Student: Which surface does this minibinder cover on its target, a dinitrogenase iron-molybdenum cofactor biosynthesis protein from Methanofollis?

Target: MKIAVATDGEGGLDAIVATDFGRGETFTLVEVEGEAIAAVRVVANEGRRMAQGAGIAAADQVLEEGVDAVAGGHFGPHGEEIFREEGIDLVYIPKVTAREAVERYLAHLKGA

Starting binder: SEELLREIEDMLEAFEEAVEDYAEELLEEGKYSSEEIERLLREYKERFLPQVAWILGGNRELYEDFGRRQGEIVEKVMREVRRRQ

Tutor: Two binder helices cover the target's loop around His74, the helix beginning at Pro77, the strand and loop from Val91 to Lys95, and the helix carrying Arg104. All structures and outcomes here are computed predictions about the interface, not measurements.

Student: The binder's Ala14 rests against the target's Gly73, His74 and Pro94. Does A14F undermine that fit?

Tutor: Yes, predicted binding weakens. Phenylalanine also reaches target Thr19, but the binder shifts, probably to accommodate the ring. The parent sequence, our best so far, changes only when a step improves on it.

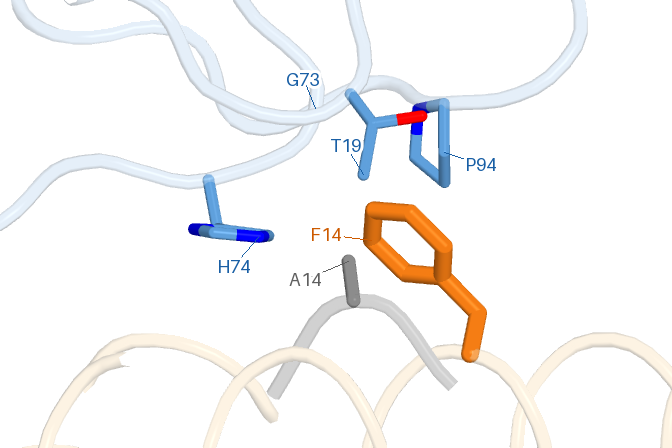
A14F, with the old side chain gray, the new one orange, and target Thr19, Gly73, His74 and Pro94 blue. Each close-up shows one of several predicted models, with close polar atoms joined by dashes; only those that persist from model to model count as bonds in the text.

Student: Binder Gln51 lies against target Tyr92. Is Q51R a downgrade?

Tutor: No, a predicted upgrade, and it enters the parent sequence. Arginine keeps Tyr92, reaches target Leu90 and forms a salt bridge with Glu80, apparently outweighing repulsion from target Arg84.

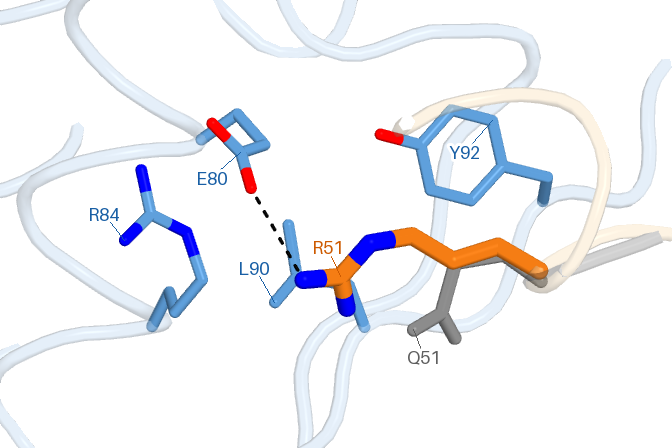
Q51R beside target Glu80, Arg84, Leu90 and Tyr92.

Student: Binder Glu17 now only grazes target Thr19 and His74. Would binding be better or worse after E17I?

Tutor: Worse, by prediction. Isoleucine grazes the same residues, so it may sacrifice a polar group without gaining useful packing.

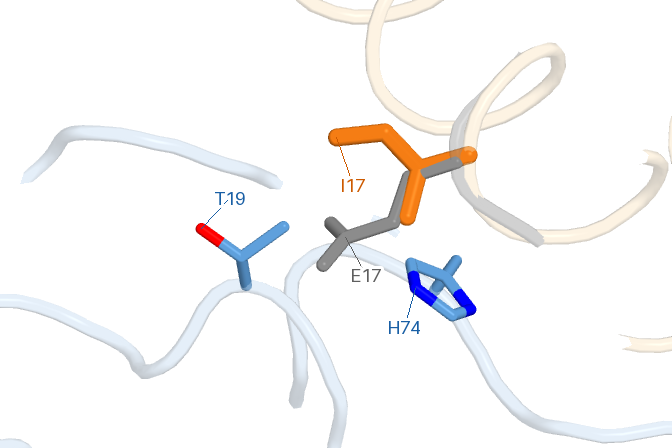
E17I near target Thr19 and His74.

Student: At that same lightly touching position, should E17H keep, gain or lose binding?

Tutor: It is expected to lose a great deal. The binder cannot be placed reliably, leaving no contacts to explain why.

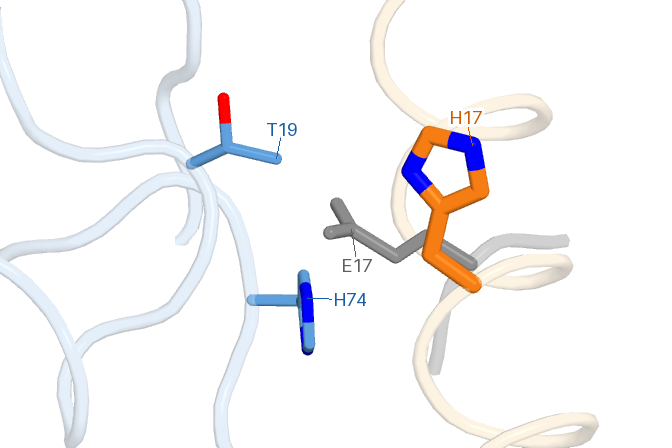
E17H near target Thr19 and His74.

Student: Does replacing that glutamate through E17R undermine the parent sequence?

Tutor: Yes, severely, and the predicted placement is again uncertain. All three replacements remove a carboxylate, which may suit the neighborhood of target His74.

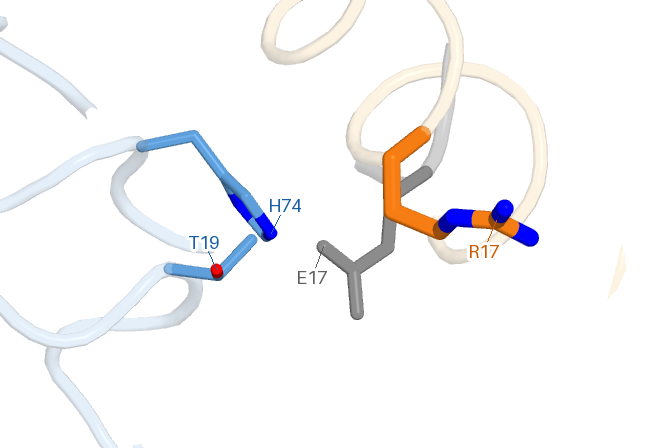
E17R near target Thr19 and His74.

Student: Binder Glu25 hydrogen-bonds to target His78. Should E25K count as a downgrade?

Tutor: Yes, a large predicted one. Lysine finds no steady partner, and binder Asp10 loses its salt bridge to target Lys95. Perhaps His78 needs a hydrogen-bond acceptor, which lysine cannot supply.

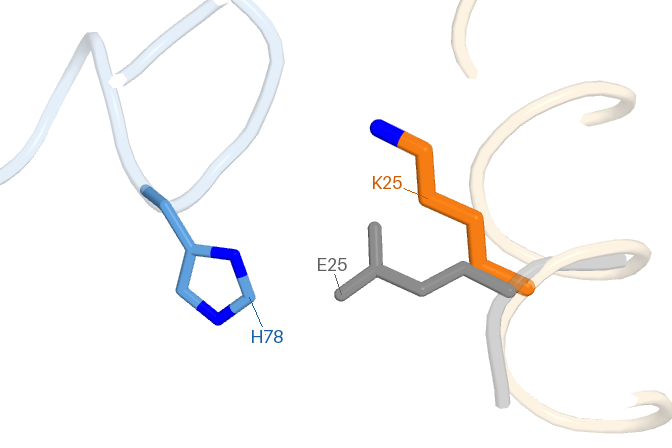
E25K beside target His78.

Student: Binder Ala18 sits against target His74. Is binding better or worse with A18H?

Tutor: Far worse in the prediction, with no dependable arrangement of the complex. The ring may be too bulky so close to the loop.

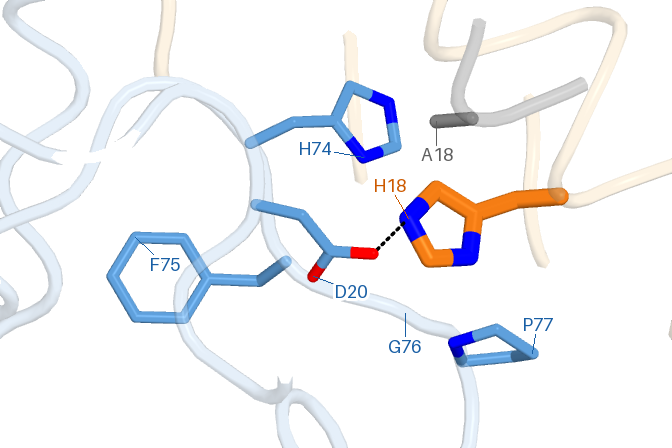
A18H among target Asp20, His74, Phe75, Gly76 and Pro77.

Student: Binder Met11 touches target Pro94, Arg51 engages target Glu80, Leu90 and Tyr92, and Ile55 brushes target Ile93 and Arg104. Do M11Y, R51A and I55V together keep, gain or lose binding?

Tutor: They are expected to keep it, so the parent sequence stays. Tyr11 lies along target Tyr92, Ile93 and Pro94 and hydrogen-bonds to Tyr92's backbone. Ala51 retains only Tyr92, while Val55 brushes Arg104. Gains and losses may cancel, but no edit is isolated.

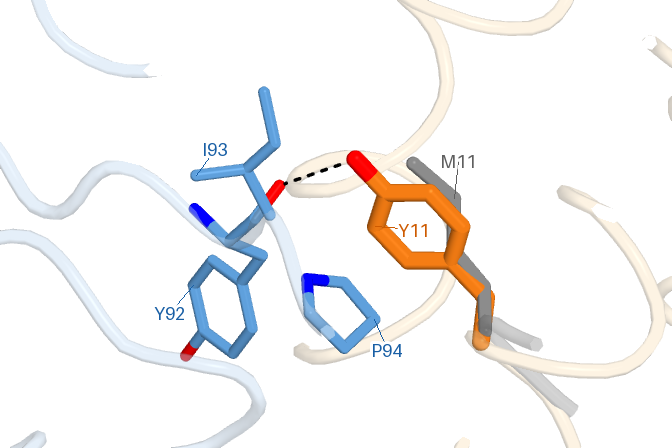
M11Y beside target Tyr92, Ile93 and Pro94.

Student: Binder Glu7 forms a salt bridge with target Arg104 but sits near target Glu100. Does E7H undermine the interface?

Tutor: No, it is predicted to build on it, and is carried forward. Histidine hydrogen-bonds to Arg104 and meets target Ile93, although binder Asp10 loses its salt bridge. Relieving repulsion from Glu100 plausibly helps.

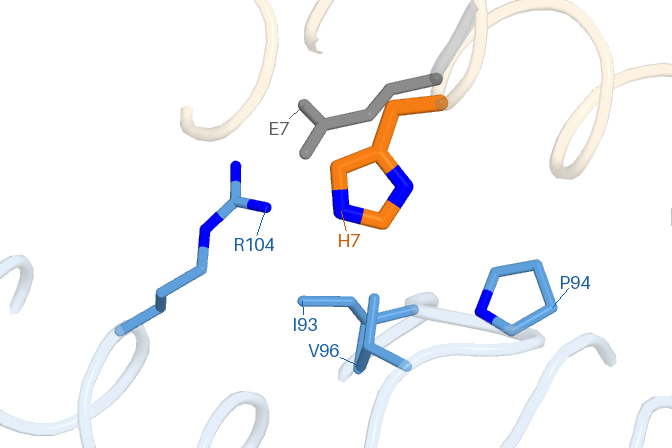
E7H among target Ile93, Pro94, Val96 and Arg104.

Student: Binder Ala18 still touches target His74. Is A18H a downgrade from this new parent sequence?

Tutor: Yes, a steep predicted downgrade. His18 hydrogen-bonds to target Asp20 and contacts His74, Phe75 and Gly76, but binder Glu17 loses its bond to His74 and binder Ala14 leaves target Gly73. The added bulk seems to disrupt its neighbors.

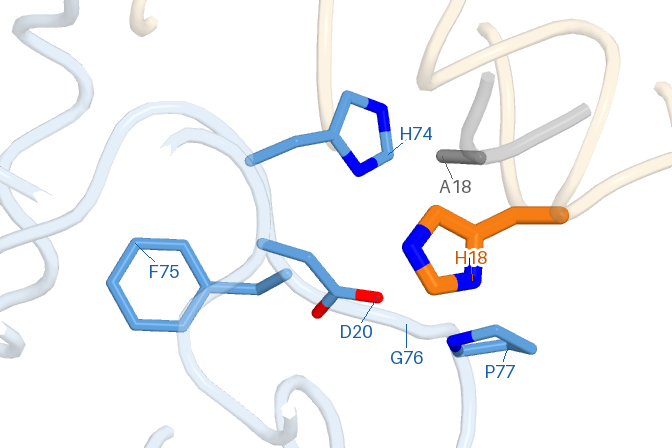
A18H with target Asp20 and His74 through Pro77.

Student: Binder Tyr22 leans on target Pro77. Would Y22M bind better or worse?

Tutor: Much worse, by prediction. Methionine still touches Pro77, but binder Tyr44, Arg47 and Arg51 lose packing against target Gly76, Glu80 and Leu90, respectively. The rigid ring may help position the second helix.

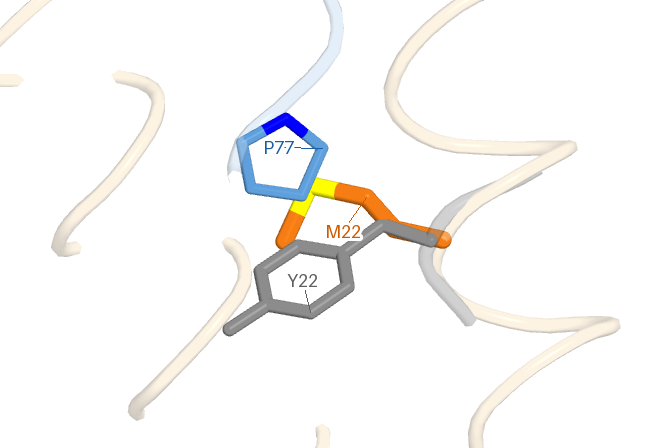
Y22M beside target Pro77.

Student: Binder Glu28 and Glu29 have no steady target partners, while Arg51 now touches target Leu90 and Tyr92, near Arg84. Do E28S, E29Q and R51Q keep, gain or lose binding?

Tutor: They are expected to gain, and all enter the parent sequence. The restored Gln51 hydrogen-bonds to target Glu80 and Tyr92, Ser28 skims target Gln52, and Gln29 stays free. Arg51 had already lost its salt bridge, so removing its charge near Arg84 may help, though the edits share the credit.

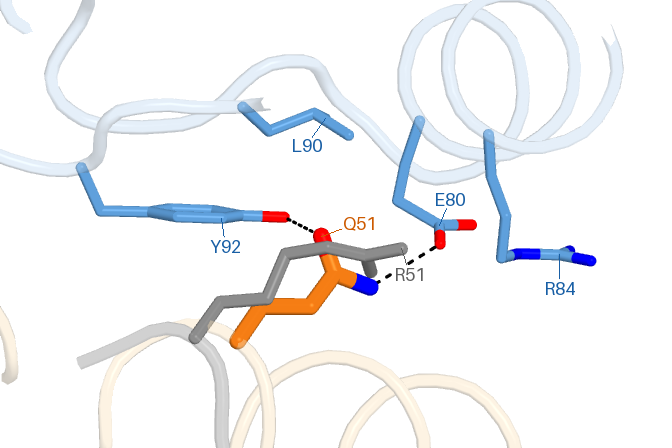
R51Q beside target Glu80, Arg84, Leu90 and Tyr92.

Student: Binder Ala18, Asp21 and Tyr22 adjoin target His74, Asp20 and Pro77, respectively. Do A18I, D21S and Y22F undermine that arrangement?

Tutor: Yes, badly, and no reliable complex is predicted. Crowding at position 18 would fit the histidine results, but this step cannot assign blame.

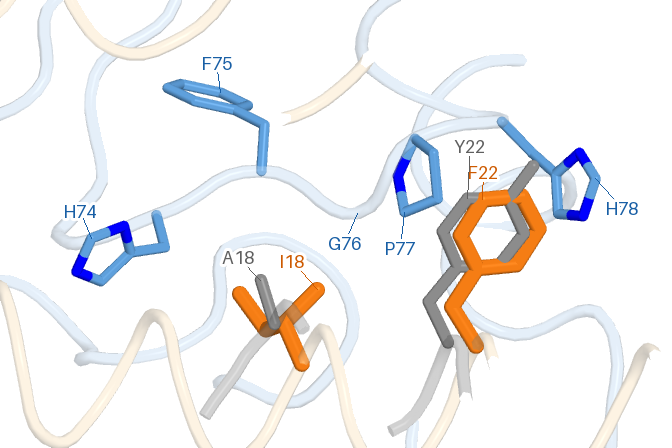
A18I and Y22F along target His74 through His78.

Student: Binder Asp10 touches target Lys95, Ala18 meets target His74, and Gln51 bonds to target Glu80 and Tyr92. Is combining D10Q, A18D and Q51L a downgrade?

Tutor: Yes, a major one in the prediction, which leaves the binder's position uncertain. Leucine cannot make glutamine's hydrogen bonds, and aspartate may repel target Asp20, but any of these edits could contribute.

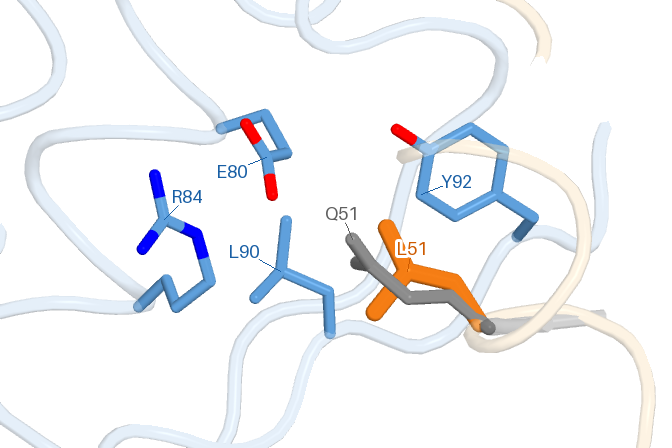
Q51L near target Glu80, Arg84, Leu90 and Tyr92.

Student: Binder Tyr44 covers target Gly76 and Pro77. Is binding better or worse after Y44V?

Tutor: Predicted binding is far worse, without a trustworthy placement. Valine is probably too short to replace the ring's broad surface.

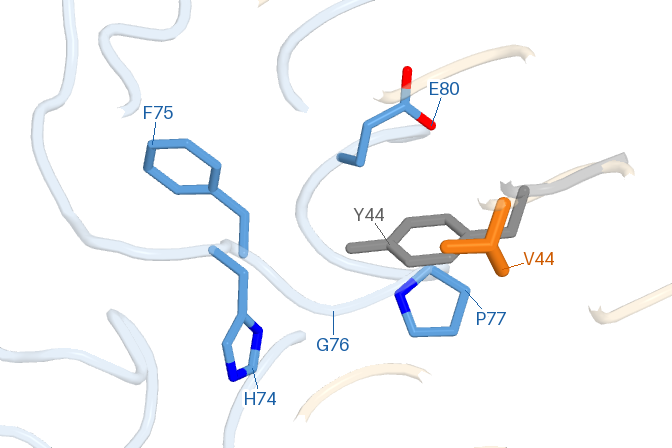
Y44V laid onto the earlier design's pose, near target His74, Gly76, Pro77 and Glu80.

Student: Binder Ala14 now nestles against target Gly73. Should A14E keep, gain or lose binding?

Tutor: It is expected to lose heavily, and no clear binding mode emerges. Together with A14F, this suggests little room for a larger side chain.

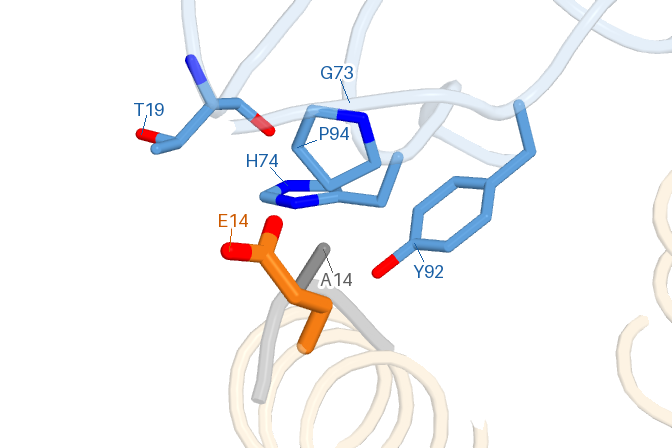
A14E among target Thr19, Gly73, His74, Tyr92 and Pro94.

Student: Binder Glu25 both rests against target His78 and hydrogen-bonds to it. Does E25M undermine the parent sequence?

Tutor: Yes, predicted binding falls sharply. Like lysine, methionine makes no lasting target contact, which supports the need for a good acceptor here.

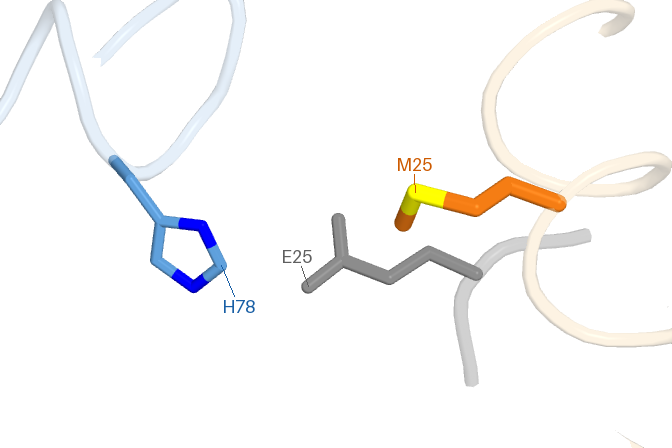
E25M beside target His78.

Student: Which design comes out best overall?

Tutor: The one carrying E7H, E28S and E29Q, with position 51 back at glutamine. Its interface is modelled confidently, and it is predicted to bind far better than the start.

Its sequence: SEELLRHIEDMLEAFEEAVEDYAEELLSQGKYSSEEIERLLREYKERFLPQVAWILGGNRELYEDFGRRQGEIVEKVMREVRRRQ

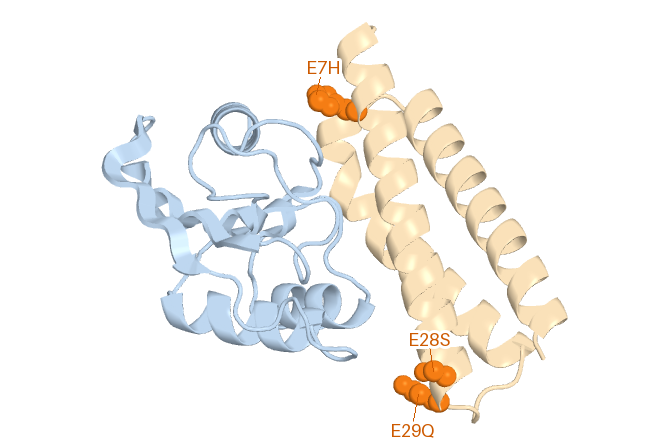
The final complex, with the target pale blue, the binder pale orange, and side chains that differ from the start as orange spheres.

Student: So what does this target want from a binder?

Tutor: The predictions favor small residues at binder positions 14 and 18, against the target's Gly73 and His74, and tyrosines at 22 and 44 around target Pro77. They favor glutamates at 17 and 25 to hydrogen-bond with target His74 and His78.

Where the target mixes charges, neutral polar side chains appear suitable: binder His7 near target Glu100 and Arg104 and, less certainly, binder Gln51 near target Glu80 and Arg84. Binder Phe48, Trp54 and Ile55 cover the target's strand, while binder Glu13 and Arg47 supply salt bridges, though none is tested alone.

The predictions argue against enlarging those alanines, removing those tyrosine rings or replacing the histidine-facing glutamates, even when a new side chain touches more of the target.